# Nanobody variants against a bacterial HPr-related protein

The nanobody covered a surface formed mainly by β-strands of its target, a bacterial phosphotransferase system HPr-related protein. Leucine and valine side chains lay exposed there among acidic and basic residues, with adjoining loops at the margins. All structures and binding effects were computed, and none was measured.

Target sequence: MNAEERSAGESTSKPSLVVSEVLVQNKLGIHARPAAMFVKIANRYESDIRVEKDGEEVNGKSIMGVMLLAASKGSKLKITAVGRDAKEAVEALVKLVNTKFGEDS

Starting nanobody: EVQLLESGGGEVQPGGSLRLSCAASGFTFSNYDMSWYRQAPGKQREWVSVITTRNGTFYAESVKGRFTISRDNAKNTLYLQMSSLRAEDTAVYYCVRVSPVLGASVVESNWYWGQGTLVTVKP

Predicted structure:
Amino acid sequence: MNAEERSAGESTSKPSLVVSEVLVQNKLGIHARPAAMFVKIANRYESDIRVEKDGEEVNGKSIMGVMLLAASKGSKLKITAVGRDAKEAVEALVKLVNTKFGEDS
Amino acid sequence: EVQLLESGGGEVQPGGSLRLSCAASGFTFSNYDMSWYRQAPGKQREWVSVITTRNGTFYAESVKGRFTISRDNAKNTLYLQMSSLRAEDTAVYYCVRVSPVLGASVVESNWYWGQGTLVTVKP
Repeated sequence: MNAEERSAGESTSKPSLVVSEVLVQNKLGIHARPAAMFVKIANRYESDIRVEKDGEEVNGKSIMGVMLLAASKGSKLKITAVGRDAKEAVEALVKLVNTKFGEDS
Repeated sequence: EVQLLESGGGEVQPGGSLRLSCAASGFTFSNYDMSWYRQAPGKQREWVSVITTRNGTFYAESVKGRFTISRDNAKNTLYLQMSSLRAEDTAVYYCVRVSPVLGASVVESNWYWGQGTLVTVKP
């Protein structure tokens, strides 16, 4: 296996725990479209992903779970990921939330 | 001042059990996710388990089914019940307070770490 193939085809990361907090900043909060975008990104990663709001914890890879949070603008979300790509997963999800799910307000 | 004091480590035979405890002080214990990490000789520190403020639990695959994390918020104490211990579980085990930074992925240097307790599983 050449070095490029080895780098592309084999993870050297150990499973890790990554936790971050983000604020929902878009005017309408997490309705069906933001929930679908969140889940689409979360499903790119092998890590287990959970999202918590106000003591309610849901599966971050489930659109029904994410919609059940009913997160409005100003809601604080805690994103927890465990797995080999947990850092990348959380970074991508934090970016999505911080950029308001591509919504203007 | 945040303090985390681990105890309960020791020597044990393969297949044996130990219960680790972590006494926490200097913060509102119930407001924080708590975690166990371990470091075997000559290896990098690795995540073992986490328990959320709502008692959601997650485990590294290598310990799933053998270790149980729990917390007692009235006693400000985190626990790790270890069973079916194996030689590869030999390590210093650390109690960790998870301290996320708003809007950023985790930087473990901002988390609080105990001094550790040694678990040795005899070959």

Residues were numbered sequentially along each chain, without an antibody numbering scheme. Each variant was made from the current lead, the best design up to that point, and compared with it. A mutation was carried forward only where stated.

1. Consider Pro100 to Asn, in CDR3. Relative to the starting design, predicted affinity was lowered. The proline had rested against target Val19, Ser20 and Glu21, whereas the variant could not be placed on the target with confidence. Asparagine is more polar and more flexible, so both the fit against this strand and the shape of the loop may have suffered.

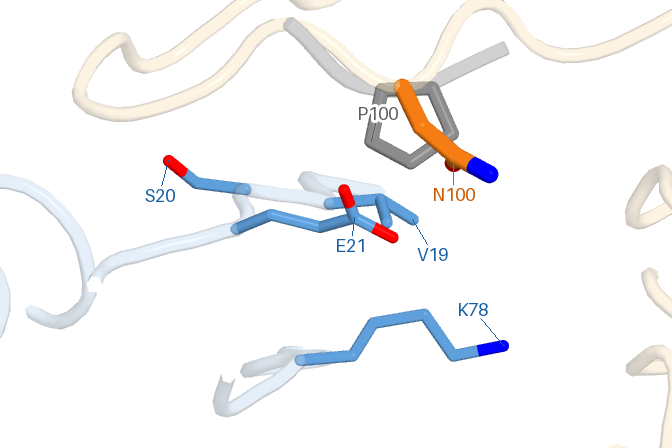
Pro100 to Asn, with the old side chain in gray, the new one in orange, and target Val19, Ser20, Glu21 and Lys78 in blue. Dashes in these pictures mark polar contacts in a single prediction; only those that persist from model to model count as bonds in the text.

2. The predicted effect on affinity of Asp33 to Gly, in CDR1, was strongly detrimental. The aspartate had formed a salt bridge with target Lys78, although it also lay near the like charge of target Glu52. No reliable binding arrangement emerged with glycine. Removing the side chain altogether may have left a gap or loosened the backbone.

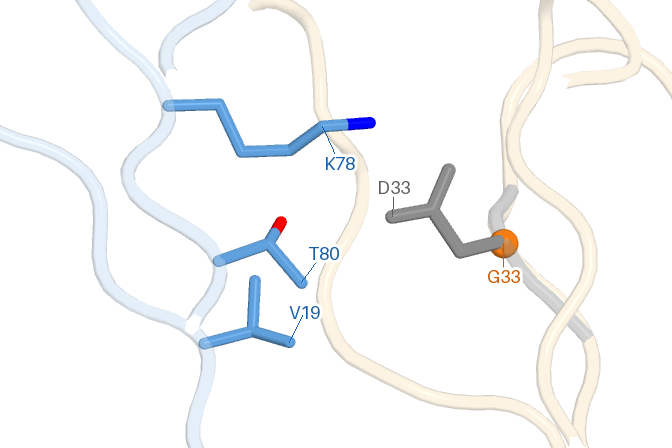
Asp33 to Gly, laid onto the earlier design's pose, with target Val19, Lys78 and Thr80.

3. The variant with Leu102 to Phe, in CDR3, was predicted to bind about as strongly as the current lead. Both side chains lay against target Glu21, Val22 and Leu23, suggesting that this patch accepted either large hydrophobic group. Elsewhere, the backbone of binder Val101 gained a hydrogen bond to target Ser20, while binder Thr52 lost its bond to target Glu57. Leucine was retained.

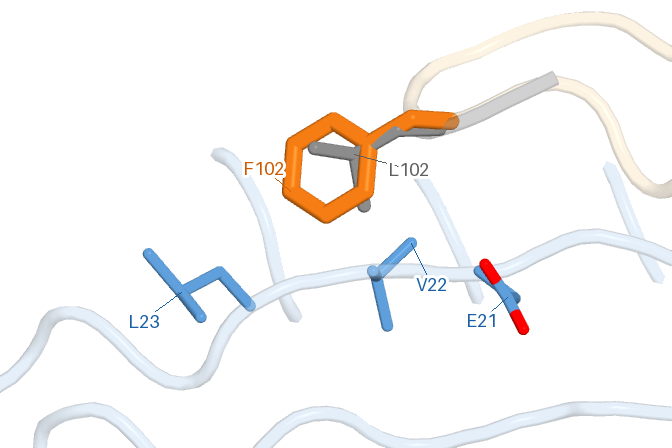
Leu102 to Phe, with target Glu21, Val22 and Leu23.

4. With Gly56 to Thr, in CDR2, modelled affinity was raised, and the variant became the current lead. Glycine had only grazed target Glu57, but threonine hydrogen-bonded to it and packed against target Arg50. A small side chain bearing both a hydroxyl and a methyl group probably suited this charged patch, outweighing the lost packing of binder Arg54 against target Gly55.

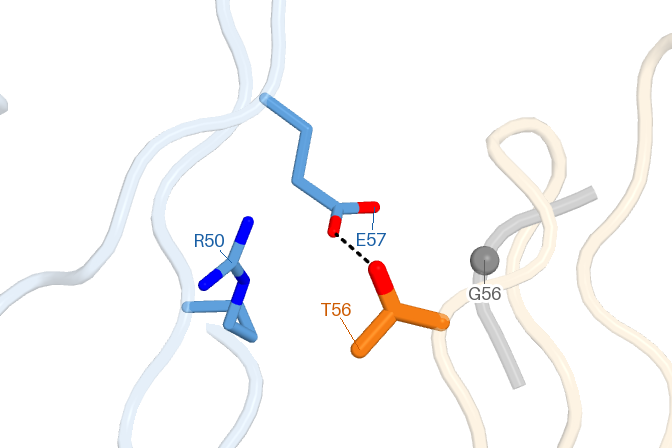
Gly56 to Thr, with target Arg50 and Glu57.

5. The computed effect on affinity of Arg54 to His, in CDR2, was detrimental. Arginine had leaned on target Glu57, while histidine lay against target Glu52 and Gly55, hydrogen-bonding to the former and to the backbone of the latter. However, packing was lost between binder Thr52 and target Glu57, and between binder Leu102 and target Leu23. The new local contacts may have come at the expense of the wider fit.

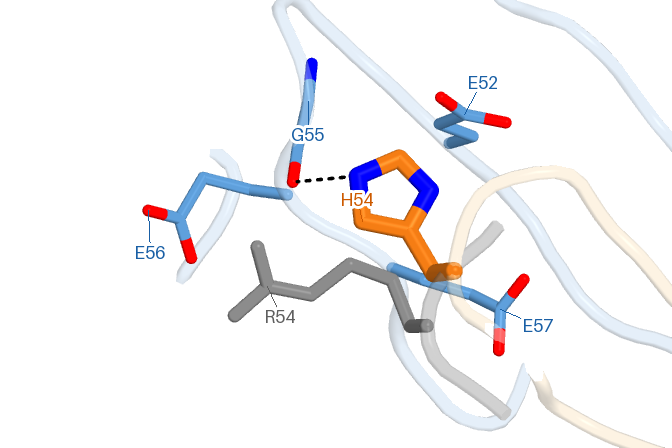
Arg54 to His, with target Glu52, Gly55, Glu56 and Glu57.

6. The variant with Ser35 to Lys, in CDR1, was predicted to bind far less strongly than the current lead. Serine had made only marginal contact with target Leu17, and the lysine variant yielded no dependable model of the complex. A long, charged side chain was probably hard to accommodate beside this hydrophobic residue.

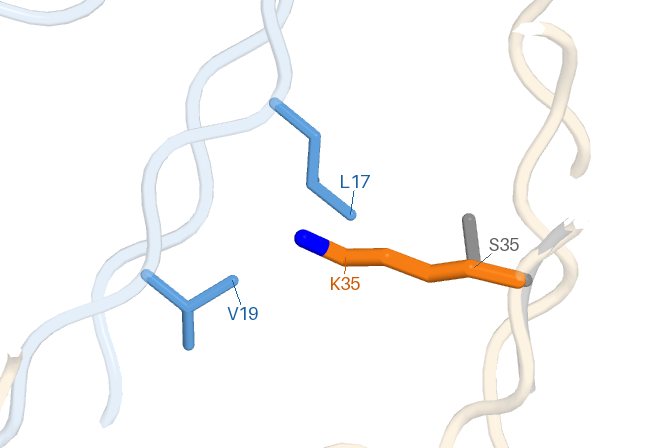
Ser35 to Lys, laid onto the earlier design's pose, with target Leu17 and Val19.

7. Consider Ser105 to Thr, in CDR3. Predicted affinity was raised, and the mutation was carried forward. Serine had brushed target Val18, Val19, Ser20, Val90 and Glu91, whereas threonine kept only a light touch on Ser20. These contacts did not explain the gain, though the branched side chain may have steadied the loop.

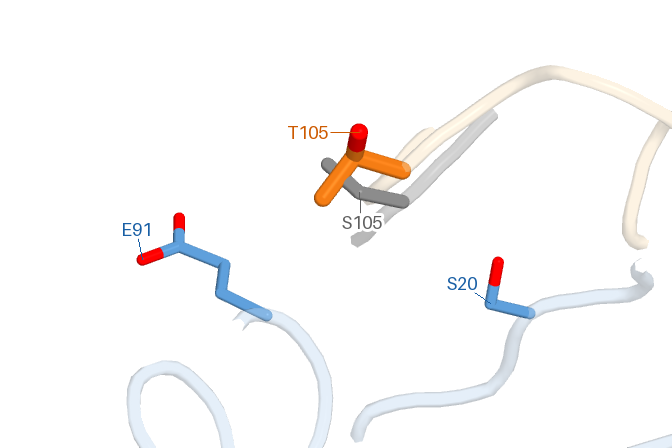
Ser105 to Thr, with target Ser20 and Glu91.

8. The predicted effect on affinity of Asp33 to Ile, in CDR1, was beneficial, and this variant became the current lead. Isoleucine made only slight contact with target Glu52, Lys78 and Thr80. The salt bridge to Lys78 disappeared, as did a backbone hydrogen bond between binder Gly103 and target Glu21, but so did the like-charge pairing with Glu52. Taken with the glycine variant, this suggested that the position needed some bulk and was better served without a negative charge.

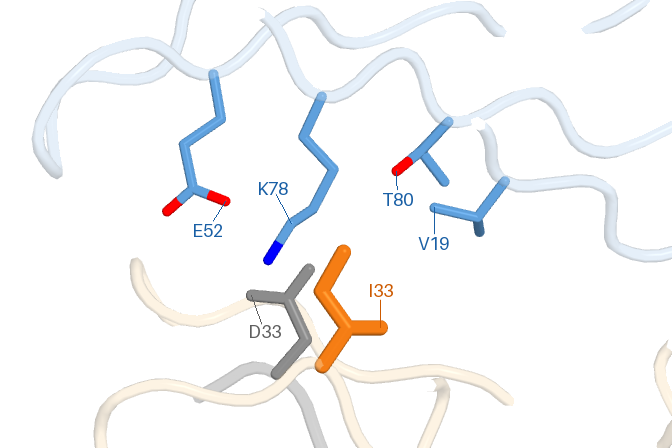
Asp33 to Ile, with target Val19, Glu52, Lys78 and Thr80.

9. The variant with Arg54 to Asn, in CDR2, was expected to bind about as strongly as the current lead. In that lead, arginine hydrogen-bonded to the backbone of target Gly55, formed a salt bridge with Glu56 and rested on Glu57. Asparagine kept only the packing against Glu57, implying that the polar contacts added little net benefit, as is common where water competes for them. Arginine stayed in place.

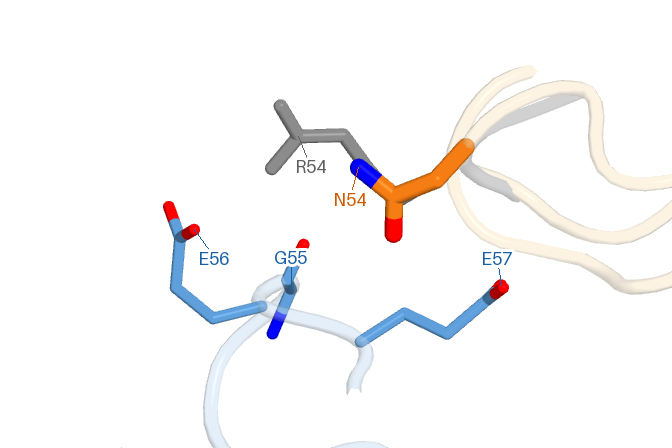
Arg54 to Asn, with target Gly55, Glu56 and Glu57.

10. With Phe58 to Lys, in CDR2, modelled affinity was greatly lowered. The aromatic ring had lain across target Asp48, Arg50 and Val82, and without it the placement of the binder became uncertain. Lysine lacks a broad, flat face and would bring positive charge close to Arg50, and either feature could have contributed.

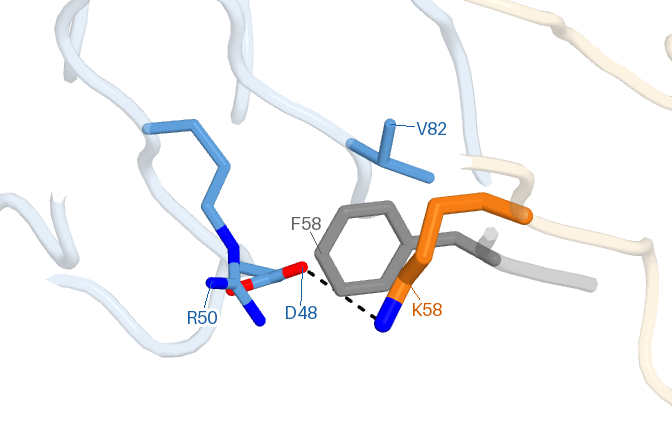
Phe58 to Lys, with target Asp48, Arg50 and Val82.

11. For Arg54 to Lys, in CDR2, no appreciable effect on affinity was expected, and the current lead was kept. Lysine preserved the hydrogen bond to the backbone of target Gly55 and packed against Gly55 and Glu57, but lacked the salt bridge to Glu56. As with asparagine, that bridge appeared dispensable.

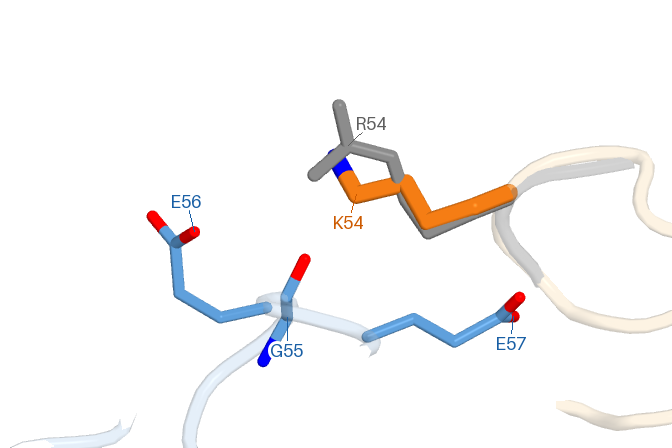
Arg54 to Lys, with target Gly55, Glu56 and Glu57.

12. The variant with Val50 to Ile, in CDR2, was predicted to bind less strongly than the current lead. Both residues sat against target Leu17, but binder Trp47, in the framework, lost its contact with target Pro15. The site may already have been filled, so that even one additional carbon disturbed the neighbouring packing.

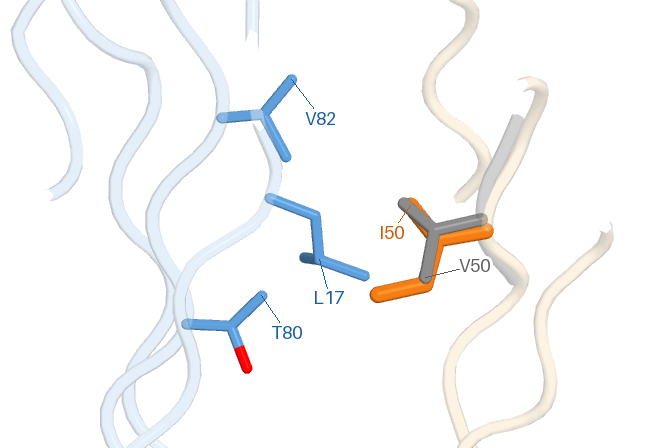
Val50 to Ile, with target Leu17, Thr80 and Val82.

13. Consider Glu108 to Arg, in CDR3. Relative to the current lead, predicted affinity was sharply lowered. Neither residue made a persistent contact with the target, yet the binder shifted and its Trp111 came away from target Val19. Direct contacts at the mutated position offered no explanation, although the charge reversal may have altered the conformation of the loop.

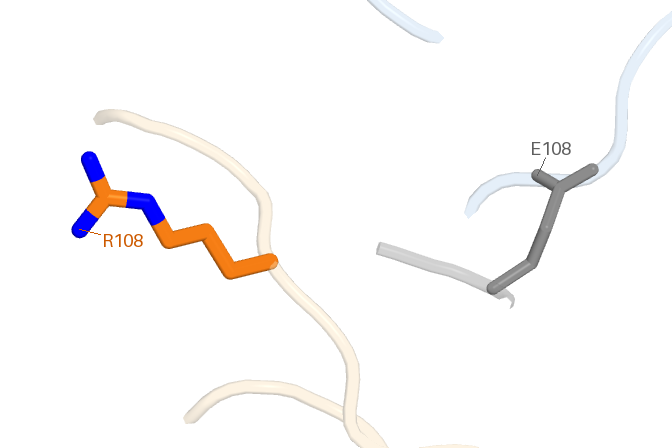
Glu108 to Arg, with the old binder laid onto the new pose and no target residue close enough to be drawn.

14. The computed effect on affinity of Thr56 to Tyr, in CDR2, was detrimental. Tyrosine lay against target Arg50 and Glu57 but did not reproduce threonine's hydrogen bond to Glu57. The binder also moved, gaining backbone hydrogen bonds from its Gly103 and Ala104 to target Glu21 and Ser20, respectively. With both glycine and tyrosine ranked below threonine, the position appeared to prefer a compact hydrogen-bond donor.

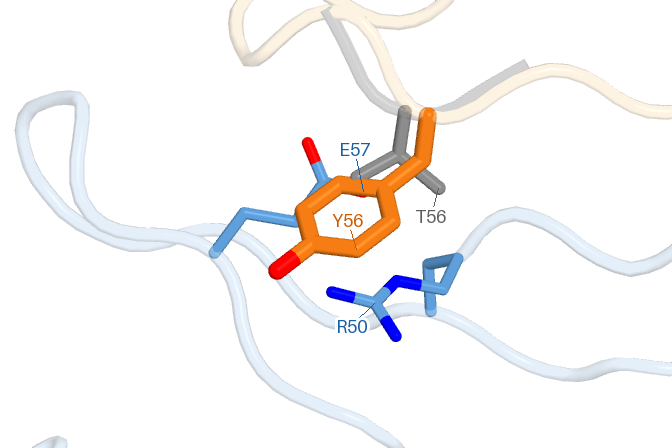
Thr56 to Tyr, with target Arg50 and Glu57.

15. The variant with Val50 to Gly, in CDR2, was predicted to bind far less strongly than the current lead. The valine's contact with target Leu17 vanished, and binder Trp111 lost its hold on both Leu17 and Val19. New packing of binder Ile33 against target Val19 did not compensate, nor did backbone hydrogen bonds from binder Gly103 and Ala104. Together with the isoleucine result, this pointed to a hydrophobic site closely matched to valine in size.

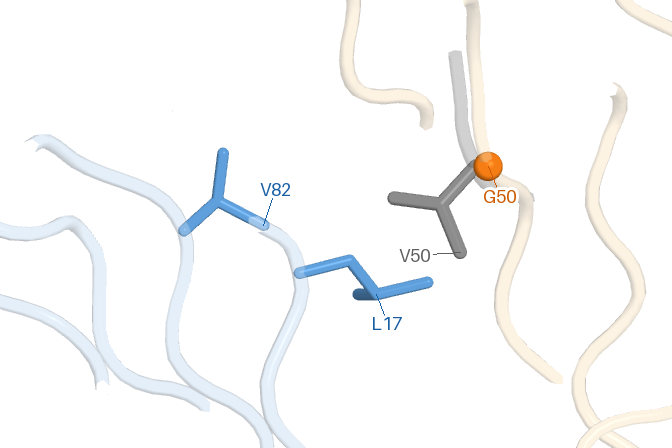
Val50 to Gly, with target Leu17 and Val82.

16. With Leu102 to Asn, in CDR3, modelled affinity was lowered. Leucine had covered target Glu21, Val22, Leu23 and Lys76, whereas asparagine scarcely reached Glu21. The binder shifted, its Ile33 replacing its Trp111 against target Val19 and its Val101 gaining a backbone hydrogen bond with target Glu21. Since phenylalanine had been tolerated, the loss of nonpolar surface was the likely cause.

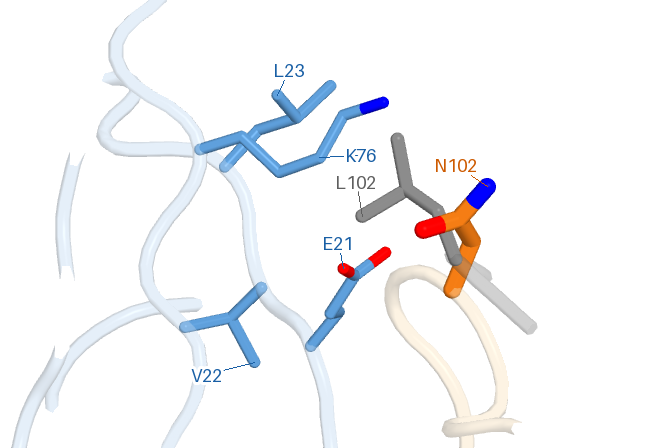
Leu102 to Asn, with target Glu21, Val22, Leu23 and Lys76.

17. The predicted effect on affinity of Trp111 to His, in CDR3, was detrimental. Tryptophan had spanned target Leu17 and Val19, while histidine made no lasting contact with the target. The smaller, more polar ring was probably unable to cover this hydrophobic patch. New packing of binder Pro100 against target Lys78 and backbone hydrogen bonds from binder Gly103 and Ala104 did not make up the difference.

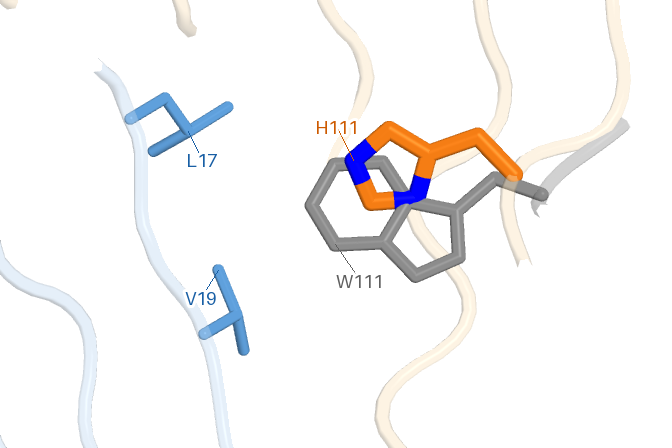
Trp111 to His, with target Leu17 and Val19.

The best design overall was variant 8, which combined Gly56 to Thr, Ser105 to Thr and Asp33 to Ile. It was predicted to bind far better than the starting design, and its interface was modelled with confidence.

Final nanobody: EVQLLESGGGEVQPGGSLRLSCAASGFTFSNYIMSWYRQAPGKQREWVSVITTRNTTFYAESVKGRFTISRDNAKNTLYLQMSSLRAEDTAVYYCVRVSPVLGATVVESNWYWGQGTLVTVKP

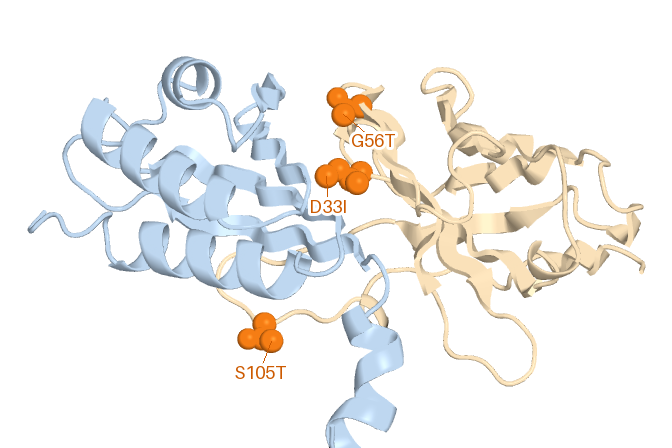
The whole final complex, with the target in pale blue, the binder in pale orange and the side chains that differ from the start as orange spheres.

The predictions favored a binder that covered the exposed hydrophobic residues of the target's strands with closely fitting side chains. Target Leu17 and Val19 were best served by valine at binder position 50 and a large aromatic ring at 111. Further along the strand, the preference was for proline at binder position 100 and a large nonpolar residue at 102, while binder Phe58 supplied a flat face for target Asp48, Arg50 and Val82. Binder Trp47 and Val98 added to this packing, and binder Glu46, Thr52 and Thr53 made polar contacts with target Lys14, Glu57 and Glu52, respectively, but these positions were not varied.

Around that core, the predictions favored a small hydrogen-bond donor at binder position 56, an uncharged side chain of some bulk at 33 and, for unclear reasons, threonine at 105. Position 54 accepted arginine, lysine or asparagine, but fared worse with histidine. The changes most clearly to be avoided were glycine at 33 or 50, lysine at 35 or 58, and arginine at 108, followed by oversized residues at 50 or 56 and polar replacements at 100, 102 or 111. Additional backbone hydrogen bonds did not rescue predicted affinity in variants that had given up hydrophobic packing.